The target is a DRTGG domain-containing protein from a Desulfobacteraceae bacterium.

Target sequence: MISLCPLCLCGEYRKQSITMKLEEIKNILQCEVLTPEMDLSLEVNTVLASDGMSEILAFHSPGALMITGLTNIQSVRTADIADVRAIVYIRDKRPHEKTVDLARQKKIPVLATSLGMFDVCGLLREKGLKGAM

Starting minibinder sequence: MSAKEVVEYFYEIIERYAKISERSRLIAKYFFEMLEDILADDGLSDEEMLEELEELLEMFLEEASDDPDFAEFLAEQ

Folding the sequences together gives this model.
């Protein structure tokens, strides 16, 4: 009888999942880096794409890349609490400088892209990243 | 409302919202953590803190308004 033990599946599943460096994310999405002093060698394993604060908070996803159009300062506090690795703002939306300053304080890299939510998610999914939701 | 009044009201309604369901309990916990993060941020002026508190409260009330039982409670206040 084949065991449904997670250990047998975890090894195989992990081999099929990927991580991606923020530098690769920047290139794929043609991002402007709003925190250029920060290290882009950090890796993300999942994508947390939402404009809804409650969705981001509910799906606490450590190490995720957050994709959002919410540019208020609470987007950064939300990312910090949800243990998000980095933020990409979409549709050329640019957060206020104080919001970027808080991201620096929280050590969360922040990028911006001209792409919309659908295109961002599609490009990252094509590269093998999975959604956190 | 003063910052003190916003904080007192916010704590009251977070506690009430947390009792509705397991999902609302988790969301309330996260809004409580965000509230505490604002209050602990010593880089904020009094005016900046009040602005963030009011913004966060508005966001929470918008989320809670999707729950008919909690929306009814808010309307009775």
């Amino acid at each position: 009888m084949i065991s449904l033990c997670p250990l047998c599946l975890c090894g195989e599943y992990r081999k099929q999942s990927i991580t991606m460096k923020l530098e690769e994310i920047k290139n794929i999405l043609q991002c402007e880096v709003l925190t250029p002093e920060m290290d882009l060698s950090l890796e993300v394993n999942t994508v947390l794409a939402s404009d809804g604060m409650s969705e981001i908070l509910a799906f606490h996803s450590p190490g995720a890349l957050m994709i959002t159009g919410l540019t208020n300062i609470q987007s950064v506090r939300t990312a910090d609490i949800a243990d998000v690795r980095a933020i990409v703002y979409i549709r050329d939306k640019r957060p206020h400088e104080k919001t970027v300053d808080l991201a620096r304080q929280k050590k969360i890299p922040v990028l911006a892209t001209s792409l919309g939510m659908f295109d961002v998610c599609g490009l990252l999914r094509e590269k093998g990243l999975k959604g956190a939701m | 409302m003063s910052a003190k009044e916003v904080v007192e009201y916010f704590y009251e309604i977070i506690e009430r919202y947390a009792k509705i369901s397991e999902r609302s309990r988790l969301i309330a916990k996260y809004f409580f953590e965000m509230l505490e993060d604002i209050l602990a941020d010593d880089g904020l002026s009094d005016e900046e803190m009040l602005e963030e508190l009011e913004e966060l409260l508005e966001m929470f009330l918008e989320e809670a308004s999707d729950d008919p039982d909690f929306a009814e409670f808010l309307a009775e206040q």

Every structure and binding effect described here was predicted by computation, not measured.

The first variant combined Met34Ala and Glu55Gln. In the binder's second helix, Met34 lay against the target's Leu57, Gln74, Arg77, Thr78 and Ile81; in the third, Glu55 touched target Asn72 and hydrogen-bonded to Gln74. The variant was expected to be a weaker binder than the baseline, the best design so far. Gln55 kept its contacts while Ala34 only grazed Ile81, so lost packing was the likelier cause.

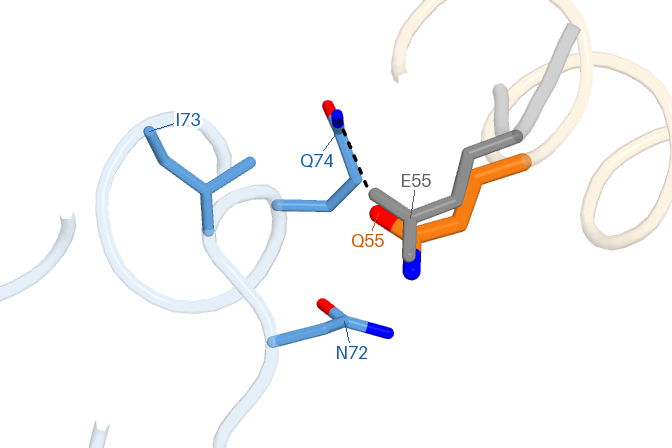
Glu55Gln near Asn72, Ile73 and Gln74, with the old side chain gray, the new one orange and target residues blue. Dashes in these pictures mark polar contacts in a single prediction; the discussion ignores those that don't recur across predictions.

Ile38Ala shortened a second-helix side chain resting on target Arg77. The prediction was for a weaker binder. Alanine still reached Arg77 but probably covered it less well, and hydrogen bonds from binder Tyr30 to His60 and binder Glu55 to Gln74 disappeared.

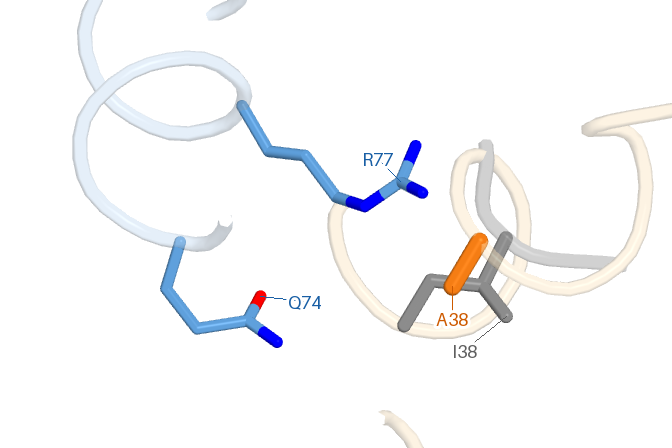
Ile38Ala beside target Gln74 and Arg77.

Tyr30Gln came with Glu55Trp. Tyr30, in the second helix, had touched target Leu57, His60 and Ile81, while Glu55 bonded to Gln74. Together they were expected to make a weaker binder. The binding position shifted, with Gln30 bonding to Leu57's backbone and Trp55 lying on Met53 and Gln74. Those contacts may not have repaid the lost hydrogen bonds to His60 and Gln74.

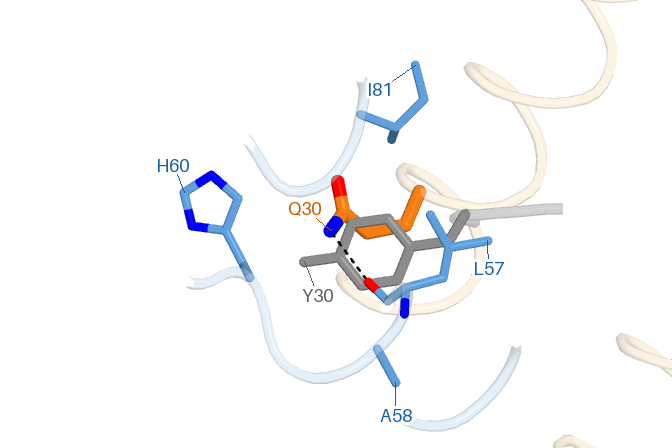
Tyr30Gln with target Leu57, Ala58, His60 and Ile81.

Glu52Gln neutralized a third-helix residue that touched target Ile73, hydrogen-bonded to Gln74 and formed a salt bridge with Arg77. A weaker binder was predicted. Glutamine kept Ile73 and hydrogen-bonded to Arg77, but lost the bond to Gln74. Since the two side chains are nearly the same size, the negative charge probably mattered.

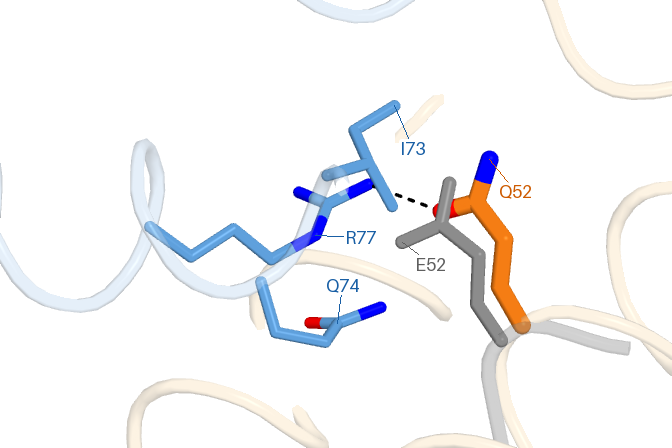
Glu52Gln near target Ile73, Gln74 and Arg77.

Met34Phe was paired with Glu52Gln, altering both the residue nestled between target Leu57 and Ile81 and a salt bridge to Arg77. This variant, too, was expected to be a weaker binder. Phe34 missed Ile81, and binder Glu55 and Met59 no longer packed against Gln74. Because Glu52Gln was unfavorable alone, the ring's share was unclear.

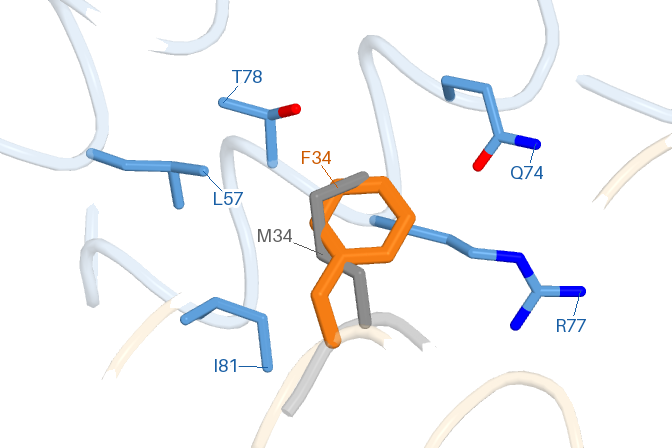
Met34Phe among target Leu57, Gln74, Arg77, Thr78 and Ile81.

Asp41Leu and Glu55Asp changed a loop residue salt-bridged to target Arg77 and the glutamate bonded to Gln74. The pair was expected to give a much weaker binder. No reliable binding position emerged. Leucine cannot form a salt bridge and aspartate has less reach than glutamate, so either could have contributed.

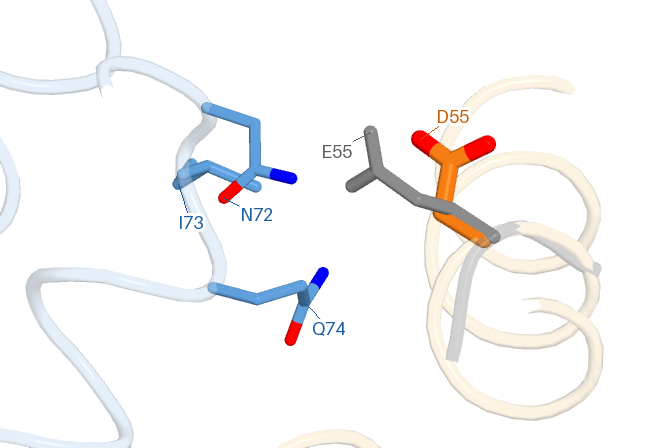
Glu55Asp overlaid on the baseline's position, near target Asn72, Ile73 and Gln74.

Phe31Tyr and Met34Leu altered the second helix, where both old residues touched target Leu57 and Met34 also reached the helix carrying Arg77. The result was expected to be a stronger binder and became the baseline. Leu34 kept Leu57, Arg77, Thr78 and Ile81, while Tyr31 made no stable contact. Binder Ile27 gained packing on Ser54, and Asp41 on Arg77, although Tyr30 left His60. Leucine may have fitted this largely nonpolar patch with less flexibility to lose, but neither change was tested alone.

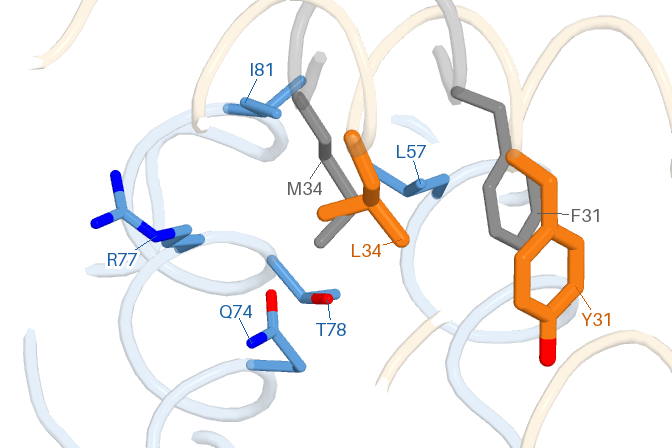
Met34Leu and Phe31Tyr with target Leu57, Gln74, Arg77, Thr78 and Ile81.

Leu34Tyr put an aromatic ring where leucine met target Leu57, Arg77, Thr78 and Ile81. Predictions pointed to a much weaker binder. The variant could not be placed dependably on the target, suggesting that the patch had no room for a rigid ring with a polar tip.

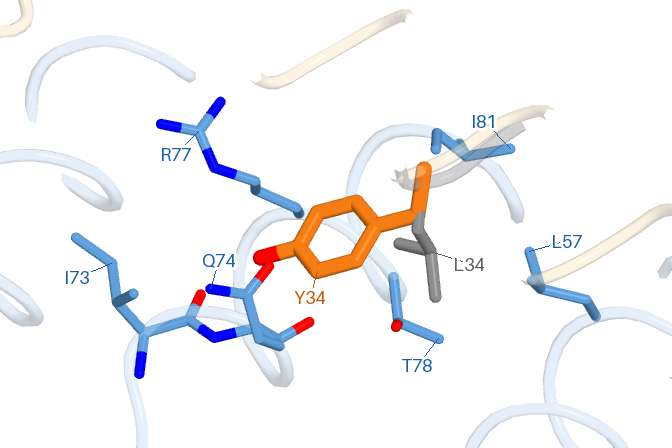
Leu34Tyr overlaid on the baseline's position, among target Leu57, Arg77, Thr78 and Ile81.

Leu34Met restored the original residue at that patch, while Glu52Gln replaced the glutamate paired with target Arg77. A much weaker binder was expected. Met34 reached Met53 and Gln74 but left Leu57, and Gln52 offered Arg77 only a hydrogen bond. Lost charge probably hurt again, perhaps compounded by the loss of leucine.

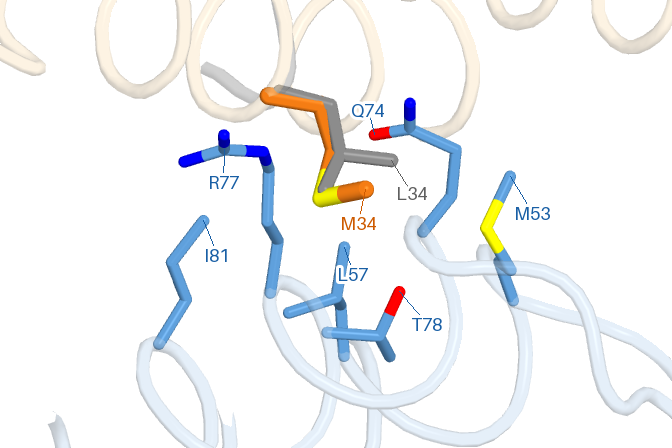
Leu34Met among target Met53, Leu57, Gln74, Arg77, Thr78 and Ile81.

Ser24Ala and Glu76Gln, in the binder's second and fourth helices, replaced residues with no lasting target contact. Predicted binding was about the same, and the baseline stayed. Neither new residue engaged the target, which plausibly explained the indifference.

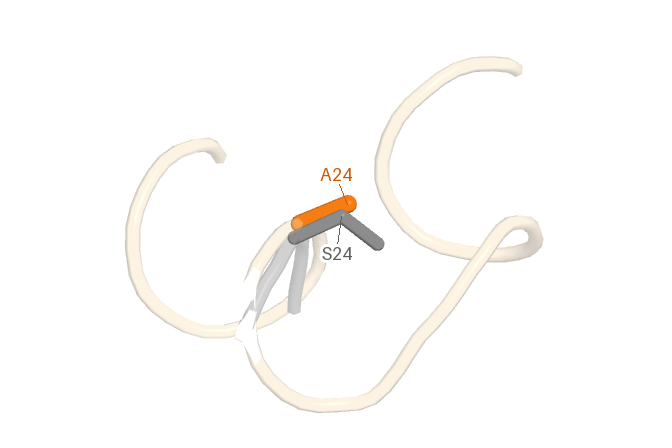
Ser24Ala, with no target residue close enough to draw.

Glu33Arg accompanied Leu34Phe. Binder Glu33 only brushed target Ile81, whereas Leu34 sat firmly against it and its neighbors. The combination was expected to be a far weaker binder. No trustworthy arrangement was found. The ring may have crowded the patch, as suspected for tyrosine, though added positive charge near target Arg77 could also have hurt.

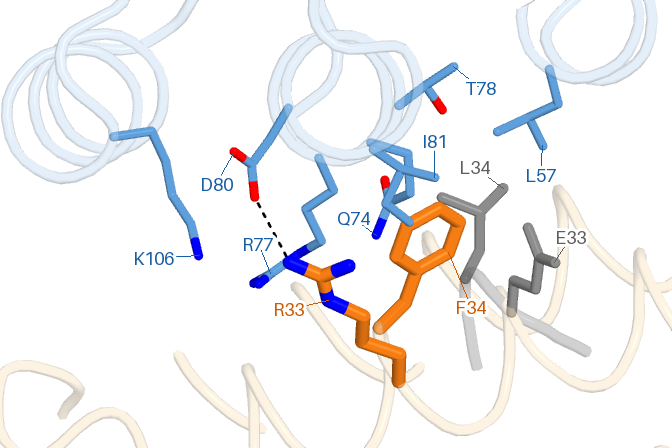
Leu34Phe and Glu33Arg near target Leu57, Arg77, Asp80, Ile81 and Lys106.

Tyr30Gly removed a side chain that by then lay on target Ser54, Leu57 and Ala58. This variant was expected to be a stronger binder, and it was carried forward. Gly30 scarcely met Leu57, but binder Glu33 regained Ile81 and Asp37 regained a salt bridge to Lys106. Removing the ring may have let the helix settle better. The earlier glutamine here had come with Glu55Trp on a different baseline, so it was no clean comparison.

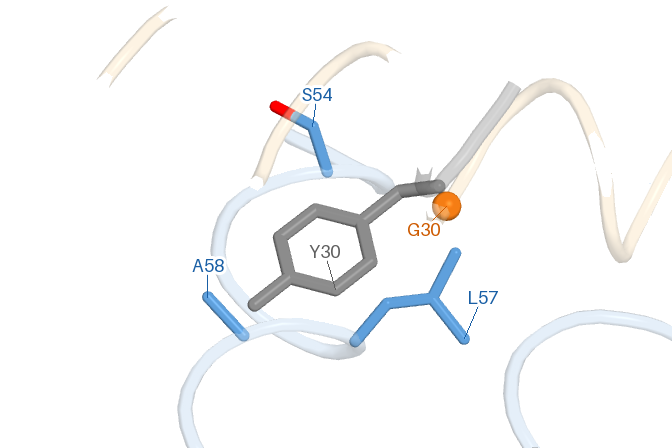
Tyr30Gly beside target Ser54, Leu57 and Ala58.

Asp37Trp and Glu63Asp came together. Second-helix Asp37 formed salt bridges with target Arg77 and Lys106, despite the like charge of nearby Asp80; third-helix Glu63 hydrogen-bonded to Ser54. The outcome was a much weaker predicted binder. Trp37 lay on Arg77, Asp80, Leu102 and Lys106, and Asp63 bonded to the backbone of Met53 and Ser54. The missing salt bridges were a likely cost, as was packing lost by binder Ile38, Asp41 and Glu52.

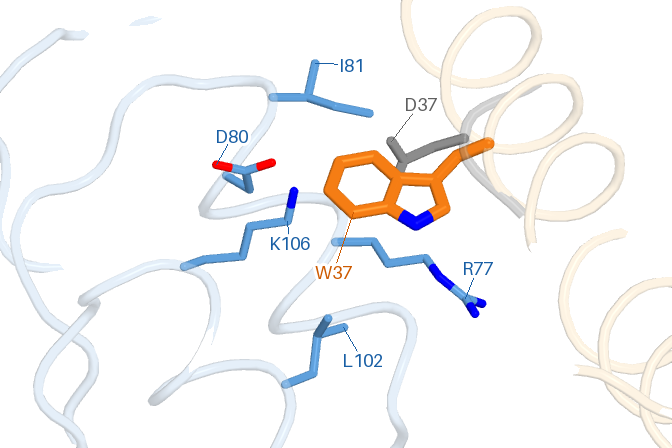
Asp37Trp with target Arg77, Asp80, Ile81, Leu102 and Lys106.

Leu44Ile changed a binder loop residue that only skimmed target Arg77. It was expected to be neither a stronger nor a weaker binder, and was not kept. Isoleucine was just as peripheral, as might be anticipated for a similar side chain at the rim.

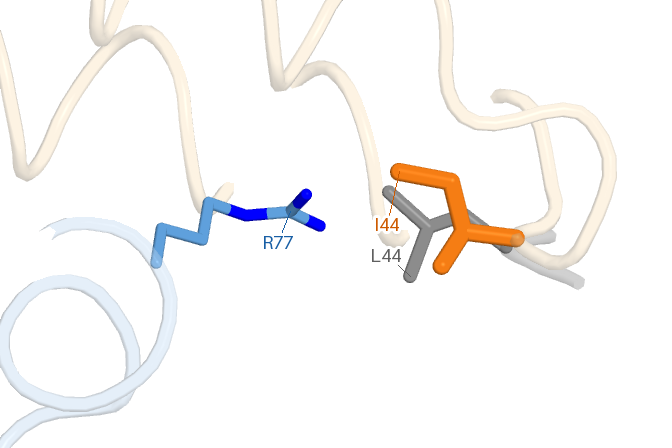
Leu44Ile near target Arg77.

Lys19Pro and Leu74Met, in the binder's first and fourth helices, replaced residues that made no consistent target contact. The pair was expected to yield a stronger binder and entered the baseline. Neither new residue engaged the target. Binder Asp37 gained Ile81 and Met59 gained Asn72, while Glu33 and Leu34 lost Ile81 and Asp37 lost Lys106. These contacts did not explain the gain, which may have arisen within the binder's own fold.

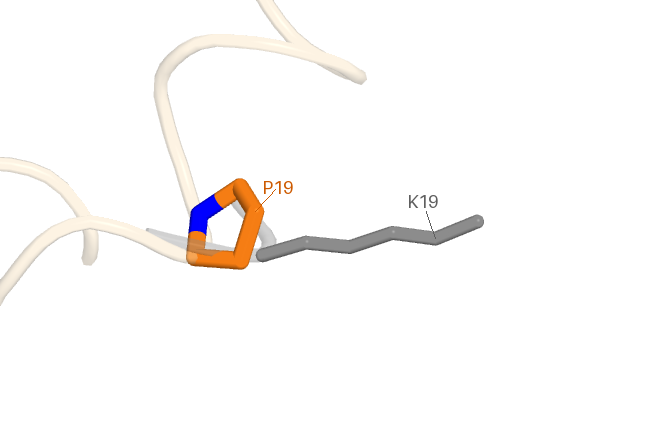
Lys19Pro, with no target residue in drawing range.

Glu63Gln removed the charge from a binder residue that touched target Gly52 and hydrogen-bonded to Ser54. It was expected to make a much weaker binder. Gln63 kept the bond but lost Gly52, a small difference for so large an effect. Ser54 sits at the start of a helix, where exposed backbone NH groups often favor a negative charge, so the carboxylate may have been important.

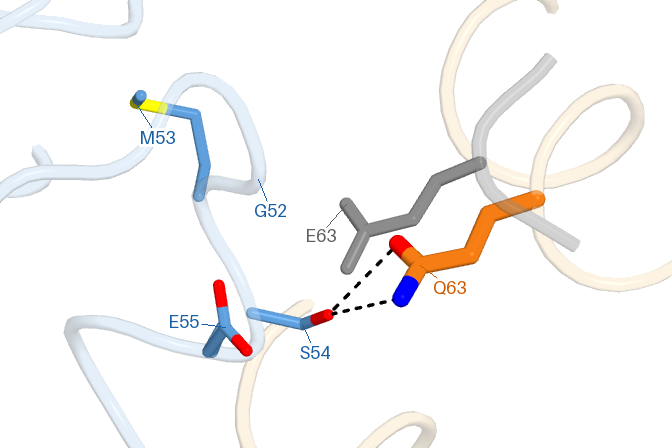
Glu63Gln near target Gly52, Met53, Ser54 and Glu55.

Val7Glu and Glu72Asp altered first- and fourth-helix binder residues with no regular target contact. Expected binding was essentially unchanged, so the baseline stood. Both replacements also stayed off the interface, which probably explained their small effect.

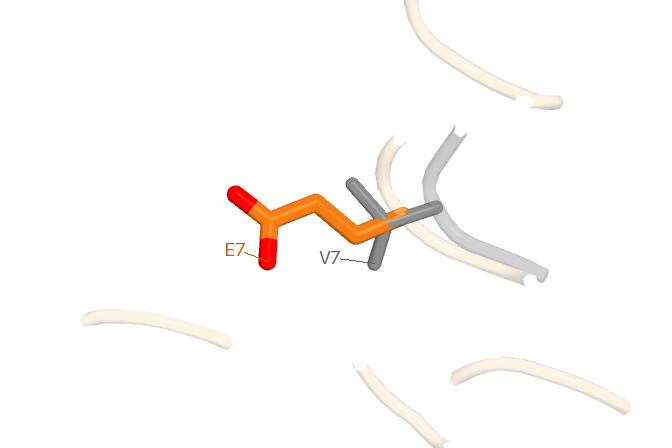
Val7Glu, with no target residue near enough to show.

The best design carried Lys19Pro, Tyr30Gly, Phe31Tyr, Met34Leu and Leu74Met. It was expected to be a much stronger binder than the starting design, and its interface was modelled with confidence.

Final sequence: MSAKEVVEYFYEIIERYAPISERSRLIAKGYFELLEDILADDGLSDEEMLEELEELLEMFLEEASDDPDFAEFMAEQ

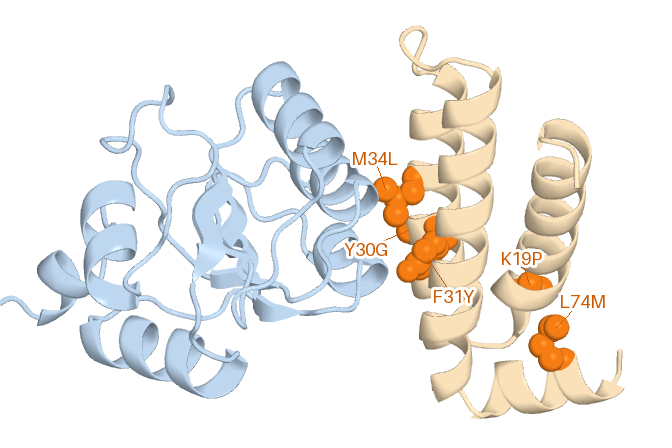
The final complex, with the target pale blue, the binder pale orange and side chains differing from the start as orange spheres.

The predictions favored a binder that surrounded target Arg77 with acidic side chains at 37, 41 and 52, with Ile38 packed alongside. The evidence was clearest for Glu52, since the two aspartates were only changed in combinations. Position 34 suited a medium-sized aliphatic residue, with leucine lying on target Leu57, Arg77 and Thr78 in the best design.

Along the third helix, the favored design placed Glu55 and Met59 against target Asn72 and Gln74, Leu56 against Gln74, Glu51 opposite Lys98, and a charged Glu63 at Gly52 and Ser54. In the second helix, Tyr31 ended up on target Ser54, and glycine was preferred to tyrosine at 30. The predictions argued against neutralizing Glu52 or Glu63, trimming Ile38 to alanine, or placing tyrosine at 34, and less directly against alanine or phenylalanine there.